Engineer: The target is a Roadblock/LAMTOR2 domain-containing protein from the Asgard group: MSSHLDPAKEKELVELLMGLTNYADLDAIAVVSKQGVKLAYFATEDSEADPDLMAAVSAALLMTGDMAASKLELSDLYEVVVRGKDGFVVLSHAGEFLLMGSAKDLTSMGLAVTQMRKYAKEVGELLGQ
The starting minibinder is: NRKLPKISEKKFKKRVEKGREVLKELYGIDDFEVLAVDDNGIVVLYARFKDDDGDDYAVFVVVISDDDDDDDDDDDDDYIVIIFTFKLN

The predicted pose of the binder on its target:
């Protein structure tokens, strides 16, 4: 599956995601279209994350949240956090795209959520022209 | 509704407490309400959050437990907490 980005923008995006991973102690990060297409992905060496699975999960979470918003007459979905027993997933809007991060350690979840919001703005600006 | 869940009061309180902990951690919120509990004991909490810029959010917390274990040994349940946040206009 080819990227919707030119190679130079894809490289800039990956470097931005690496910065987020270093600061927020995440295991894996993906930028995904709202249709579930992966635009960029970064994971630590020990991560078991699957980029295609991350993209599919993010699309499913978005669909669920959008359906709930529509049925409950709420505004747009802003953020989804899934907290499991031993890890978490955060999904944030990045303009017309989605930024998804995950980790297998709950210790930094609050920091990660906060940093995802900041980086999602930067990702959206990079991709939105 | 009238067919409220069959889970024990202990399990209900524990799931509400898990949702409360997440609301506190992520949003600093102590005020919330229990919107729903289904027949499987899924608990939904609702809260409002206003950020430093004055933007308002509706926050829904869904607490899900792995209840395939019917014995009385449930001191530390496995659970998933899903939070959906919507920015209000």
């Amino acid at each position: 599956m080819s990227s919707h980005l030119d190679p130079a923008k894809e490289k800039e995006l990956v470097e931005l995601l690496m910065g987020l991973t270093n600061y927020a102690d995440l295991d894996a990060i993906a930028v995904v279209s709202k249709q579930g297409v992966k635009l960029a992905y970064f994971a630590t060496e020990d991560s078991e994350a699957d980029p295609d699975l991350m993209a599919a999960v993010s699309a499913a979470l978005l669909m669920t949240g959008d359906m709930a918003a529509s049925k409950l007459e709420l505004s747009d979905l802003y953020e989804v956090v899934v907290r499991g027993k031993d890890g978490f997933v955060v999904l944030s809007h990045a303009g017309e795209f989605l930024l998804m991060g995950s980790a297998k350690d709950l210790t930094s979840m609050g920091l990660a959520v906060t940093q995802m919001r900041k980086y999602a703005k930067e990702v959206g600006e990079l991709l939105g022209q | 509704n009238r067919k409220l869940p069959k889970i024990s009061e202990k399990k209900f309180k524990k799931r509400v407490e898990k949702g409360r902990e997440v609301l506190k951690e992520l949003y600093g919120i102590d005020d919330f309400e229990v919107l729903a509990v289904d027949d499987n004991g899924i608990v939904v909490l609702y809260a409002r959050f206003k950020d430093d810029d004055g933007d308002d959010y509706a926050v829904f917390v869904v607490v899900i437990s792995d209840d395939d274990d019917d014995d009385d040994d449930d001191d530390d349940d496995d659970y998933i907490v899903i939070i959906f946040t919507f920015k209000l206009n």

Analyst: Every structure and effect on binding here is a computed prediction, not a measurement.

Engineer: Were the binder to carry L26F and I83V, how would it fare?

Analyst: Likely worse than the start. In the binder's first helix, F26 touches the same target residues as leucine: V81, M109 and V113. In its fourth strand, V83 keeps the backbone hydrogen bond to target V81 but loses the side-chain contact. Either could be responsible.

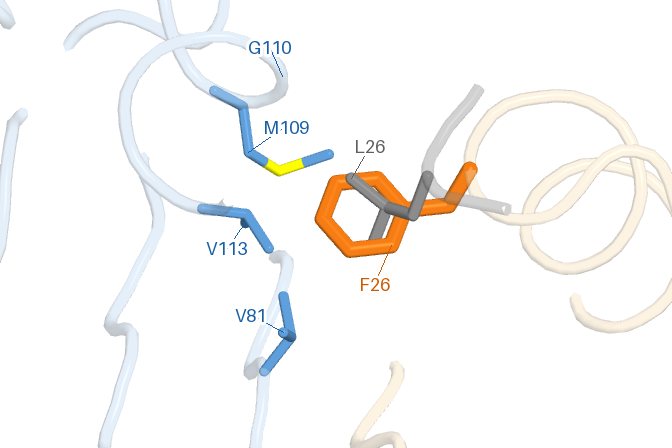
L26F by target V81, M109 and V113, with the old side chain gray, the new orange and target residues blue. These views use one predicted model apiece and draw its polar contacts as dashes; the text follows the consensus of the predictions, so the two can differ.

Engineer: Does E25D with D78R, Y79R and I83M bind more tightly?

Analyst: No, predicted binding is weaker. Binder D78 formed a salt bridge with target K85, which a positive arginine cannot replace. D25 loses a faint helix contact, while R79 and M83 keep roughly the old strand contacts. Binder L26, F60 and F84 each lose a contact too.

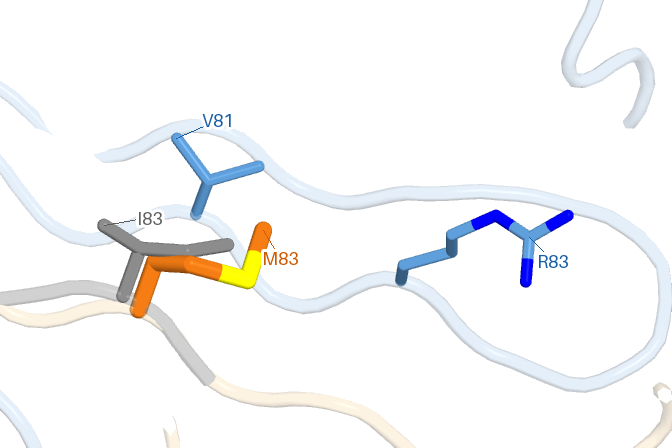
I83M beside target V81 and R83.

Engineer: Does I83K with F86I outperform the starting design?

Analyst: No, it is predicted to underperform badly, with no reliable placement on the target. Binder I83 lay against target V81, and F86 against target A69, L74 and L77. Adding charge and removing a ring plausibly suit those greasy surfaces poorly.

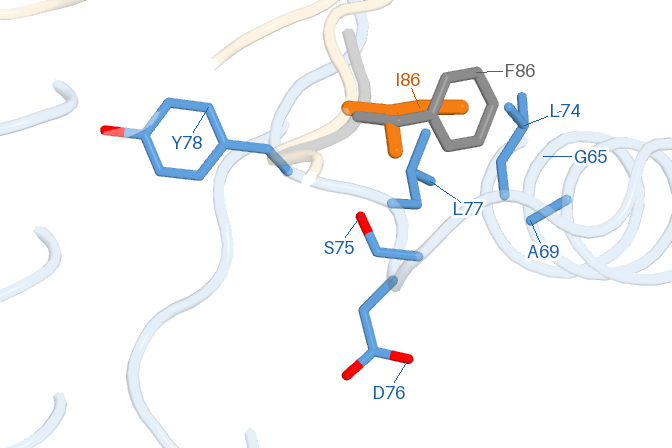
F86I laid onto the earlier pose, near target A69, L74 and L77.

Engineer: Are L26Y, Y79H, I80N and F84Y tolerated together?

Analyst: No, much predicted affinity is lost, and the binding geometry is uncertain. Binder L26 and F84 both met largely nonpolar surfaces, while Y79 and I80 only grazed the target. The damage cannot be assigned to one mutation.

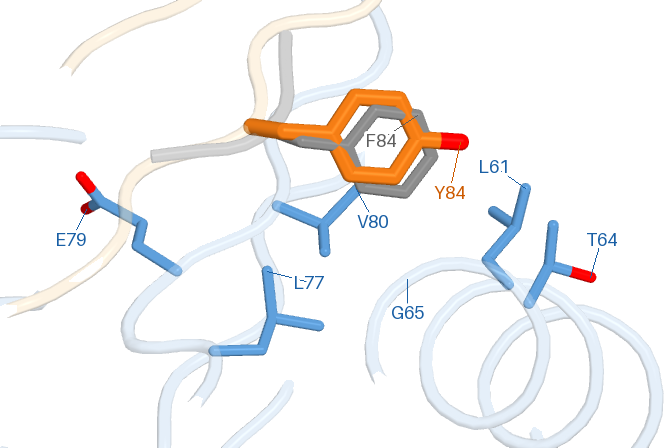
F84Y near target T64, G65, L77 and V80.

Engineer: Is K18V, D69A, F84Y and F86Y better, worse or the same?

Analyst: Better, by prediction, and it becomes the working design. Binder Y86 keeps phenylalanine's contacts, and adds a hydrogen bond to the backbone of G65 in a target helix. That may outweigh Y84 losing target T64 and L77. Binder positions 18 and 69 make no lasting target contact.

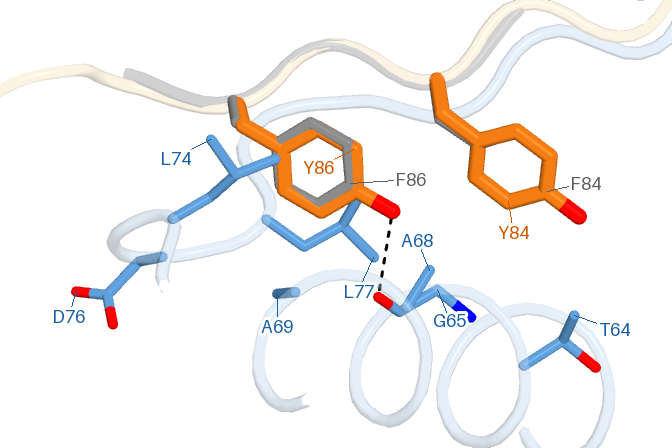
F86Y and F84Y among target T64, G65, A69, L74 and L77.

Engineer: What happens if we go with I80L and I82V?

Analyst: Predicted binding is roughly unchanged, so the working design stays. In the binder's fourth strand, position 80 still only brushes the target, and the shorter V82 still reaches target V82.

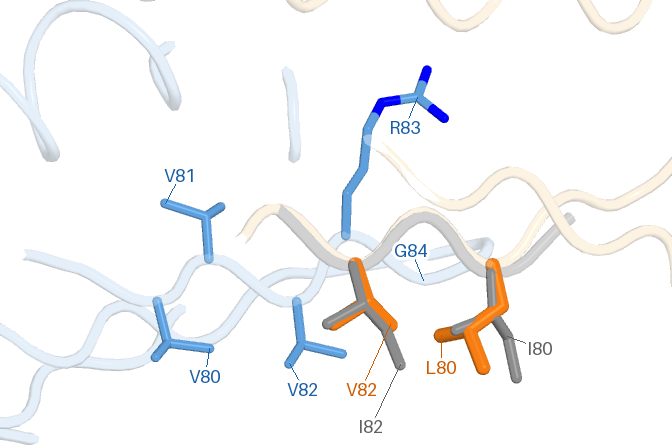
I82V and I80L along target V80 to G84.

Engineer: How would V81A with K87T fare?

Analyst: Likely on par, and neither is kept. Binder A81 preserves the backbone bond to target R83, which needs no particular side chain. At the strand's far end, T87 still bonds to target S75 and gains a second bond to target D76, without evident benefit.

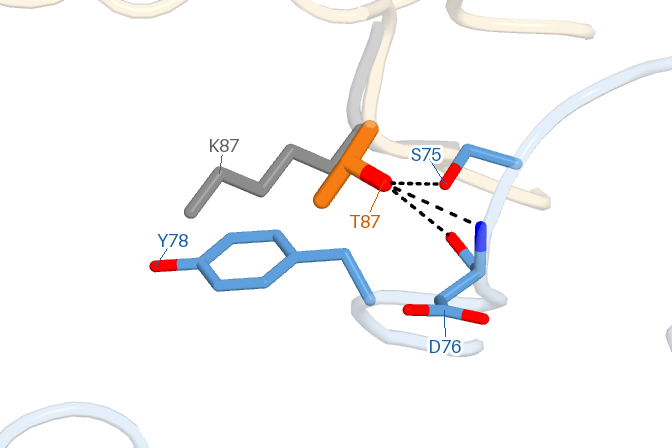
K87T near target S75, D76 and Y78.

Engineer: Does Y79W with Y86L, K87E and N89M bind more tightly?

Analyst: No, predicted binding is much weaker. Binder L86 still touches target A69, L74 and L77, but has no hydroxyl to bond to target G65, a plausible cost. E87 keeps backbone pairing, though it brings negative charge near target D76. W79 remains marginal, and terminal M89 rests against target S75.

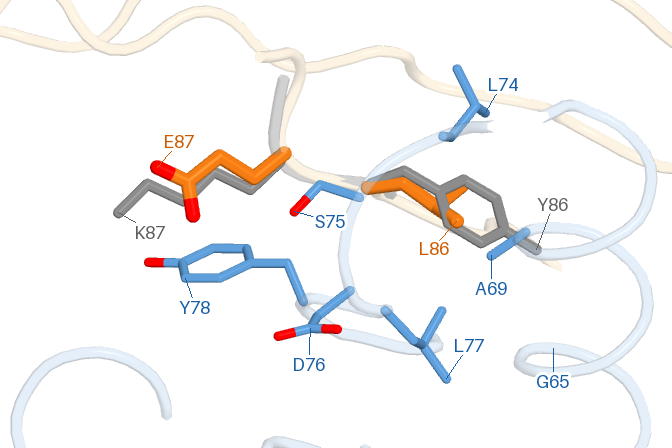
Y86L and K87E near target G65, L74, D76 and L77.

Engineer: Does P5G with Y46L, I83V and Y84F outperform the working design?

Analyst: It is predicted to, and all four carry forward. Binder F84 regains target L77, suggesting that this nonpolar spot prefers a ring without a hydroxyl. V83 again gives up side-chain contact with target V81, so that loss need not sink a design. Binder positions 5 and 46 lie off the interface, while L26 gains a backbone bond to target R117.

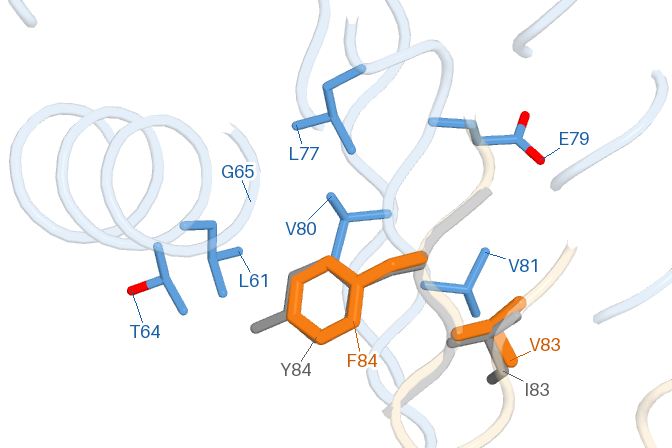
Y84F and I83V near target G65, L77, V80 and V81.

Engineer: Are F49Y and F60L tolerated?

Analyst: Yes, predicted affinity even improves, making this the working design. In the binder's third strand, L60 keeps target L72 but releases target L74. Y49, in the second strand, has no stable target contact. Binder Y86 now touches target D76, but the contacts do not clearly explain the gain.

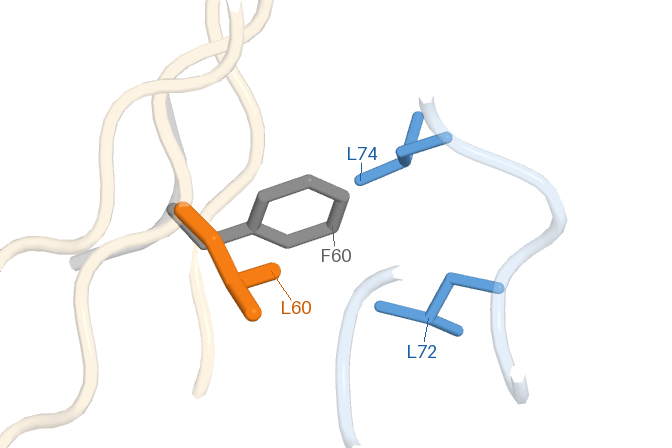
F60L beside target L72 and L74.

Engineer: Is L26Y, Y79I, V83L and F84L better, worse or the same?

Analyst: Worse, as modelled. Binder L84 reaches target L77 and V80 but not T64 and G65, so it probably underfills the site. Y26 shifts from target V81 and V113 to M109 and G110, which binder E25 stops touching. L83 adds contact with target V81, and I79 stays peripheral.

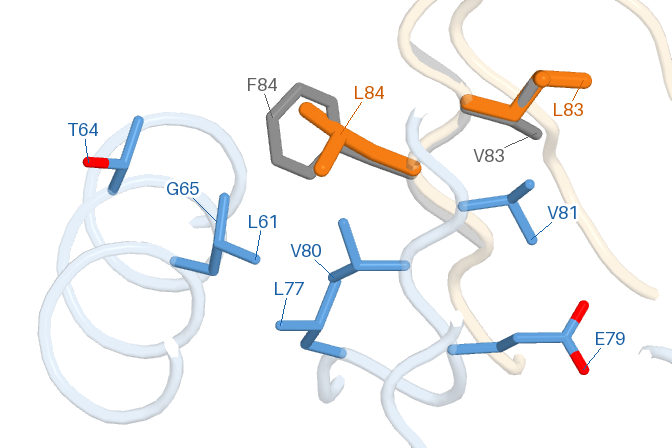
F84L and V83L near target T64, G65, L77, V80 and V81.

Engineer: What happens with L60F and V83A?

Analyst: Predicted binding gets weaker. Binder F60 trades target L72 for L74, and A83 keeps its backbone bond. Binder Y27 loses its hydrogen bond to target E79, and F84 and Y86 each shed a contact. This fits a preference for leucine at 60, though alanine, a poorer strand former, may contribute.

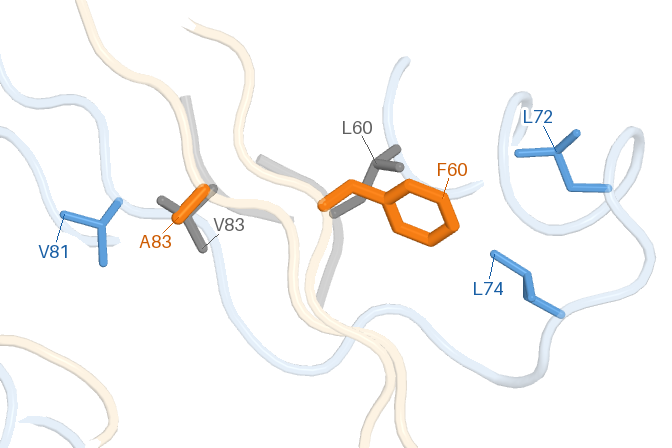
V83A and L60F with target L72, L74 and V81.

Engineer: How would Y57I with V83I fare?

Analyst: Likely on par, so the working design stands. Binder I57, in the third strand, meets target Y78 as tyrosine did. I83 recovers side-chain contact with target V81, but binder E25 loses target M109 and G110, perhaps offsetting it.

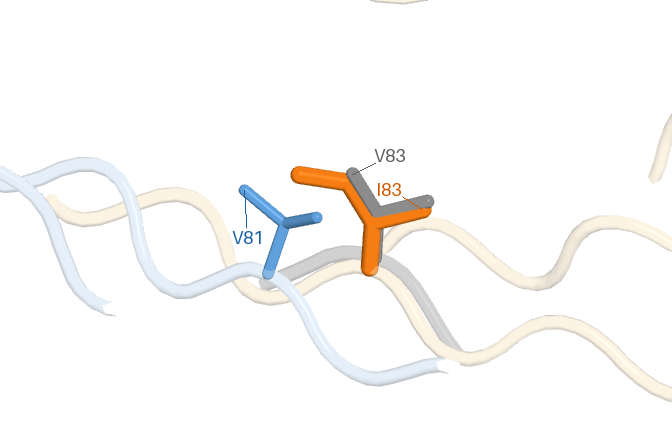
V83I beside target V81.

Engineer: Does E25P with L26E, Y79F and F84V bind more tightly?

Analyst: No, predicted binding is far weaker. Binder P25 loses target M109 and G110, and proline tends to disrupt helices. Charged E26 leaves target V81 and V113 for M109. Small V84 retains only target V80, while F79 stays marginal. Several nonpolar contacts thus vanish together.

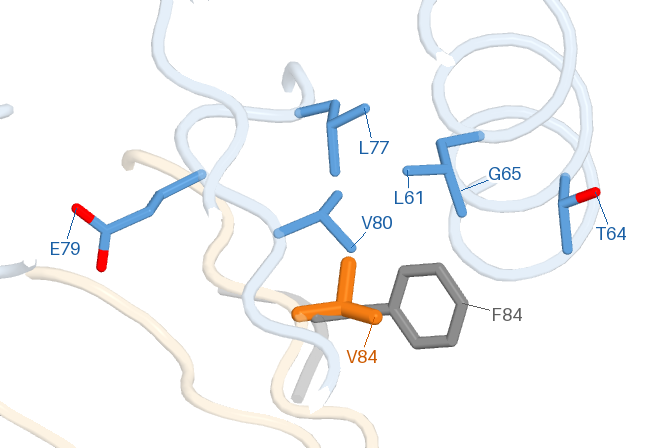
F84V near target T64, G65, L77 and V80.

Engineer: Does V81K with K87R outperform the working design?

Analyst: No, it is expected to underperform. Binder K81 keeps its backbone bond but puts positive charge beside target R83, probably causing repulsion. R87 adds contacts with target S75 and Y78. Binder E25 forms a salt bridge with target R83 but leaves G110.

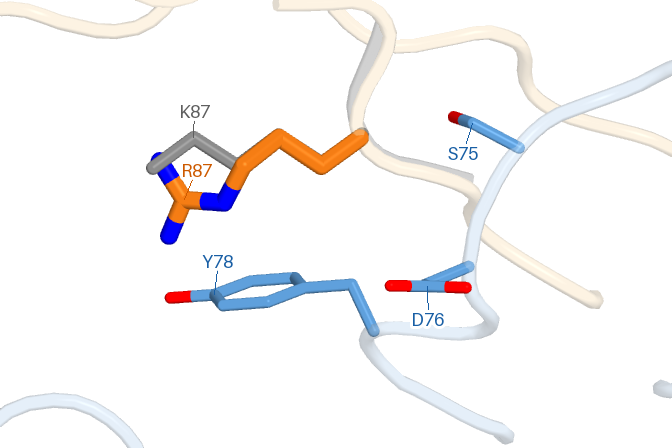
K87R near target S75, D76 and Y78.

Engineer: Are V22I, Y57D, A58L and K87Q tolerated?

Analyst: No, predicted affinity is lost. Binder D57 still meets target Y78, but a small charged group may suit that ring poorly. L58 keeps target L74, helix residue I22 leans more on target R83, and Q87 adds target S75 and Y78. Binder E25 again loses its helix contacts, though that also happened in an on-par design.

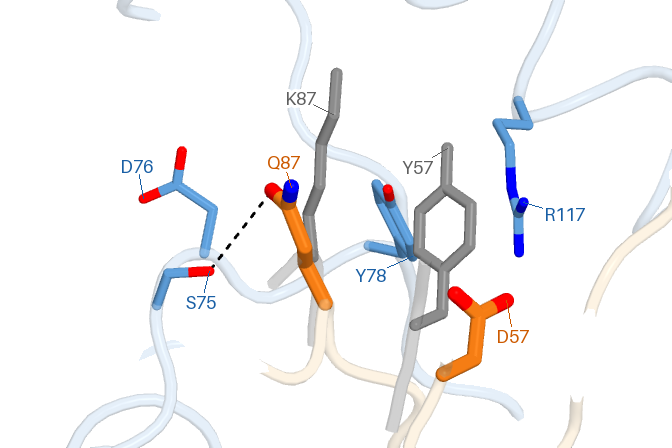
K87Q and Y57D with target S75, D76, Y78 and R117.

Engineer: Is L26A with Y86W better, worse or the same?

Analyst: Worse, by prediction. Binder A26 loses target V81, though its backbone bonds to target R117. W86 still bonds to target G65 and trades D76 for A68. Its bulk may disturb the neighbors, since binder L60 loses target L72 and K87 loses its backbone bond to target D76.

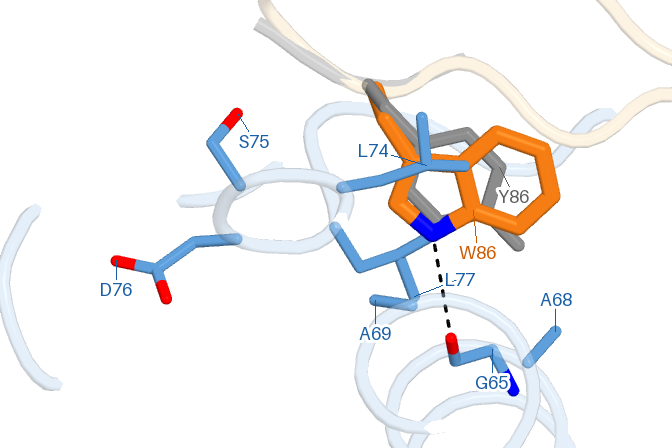
Y86W among target G65, A68, A69, L74 and L77.

Engineer: Which design is best overall?

Analyst: The one combining P5G, K18V, Y46L, F49Y, F60L, D69A, I83V and F86Y. It is predicted to be far better than the start, with a confidently modelled interface. Its sequence is: NRKLGKISEKKFKKRVEVGREVLKELYGIDDFEVLAVDDNGIVVLLARYKDDDGDDYAVLVVVISDDDADDDDDDDDDYIVIVFTYKLN

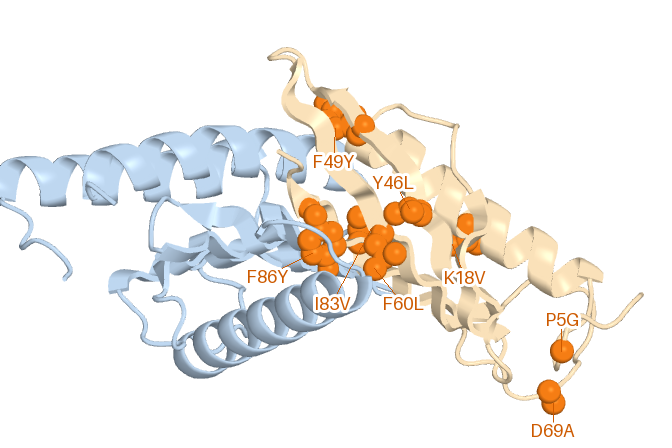
The final complex, target pale blue and binder pale orange, with side chains that differ from the start as orange spheres.

Engineer: What does this target want from a binder?

Analyst: The predictions favor a binder strand, residues 81 to 87, whose backbone pairs with target D76 to R83. Two rings anchor it: F84 against target T64, G65, L77 and V80, and Y86 against target A69, L74 and L77, with a hydrogen bond to G65.

Around them, the favored binder has L26 against target V81 and V113, L60 against target L72, Y27 bonding to target E79, and acidic D78 facing target K85. Valine or isoleucine suits binder position 83, and modest swaps appear tolerated at 80, 81, 82 and 87.

The predictions disfavor smaller side chains at binder positions 84 and 86, replacing L26, charge at 57 or 83, and positive residues facing target R83 or K85. Since every mutation came with others, each individual preference remains an inference.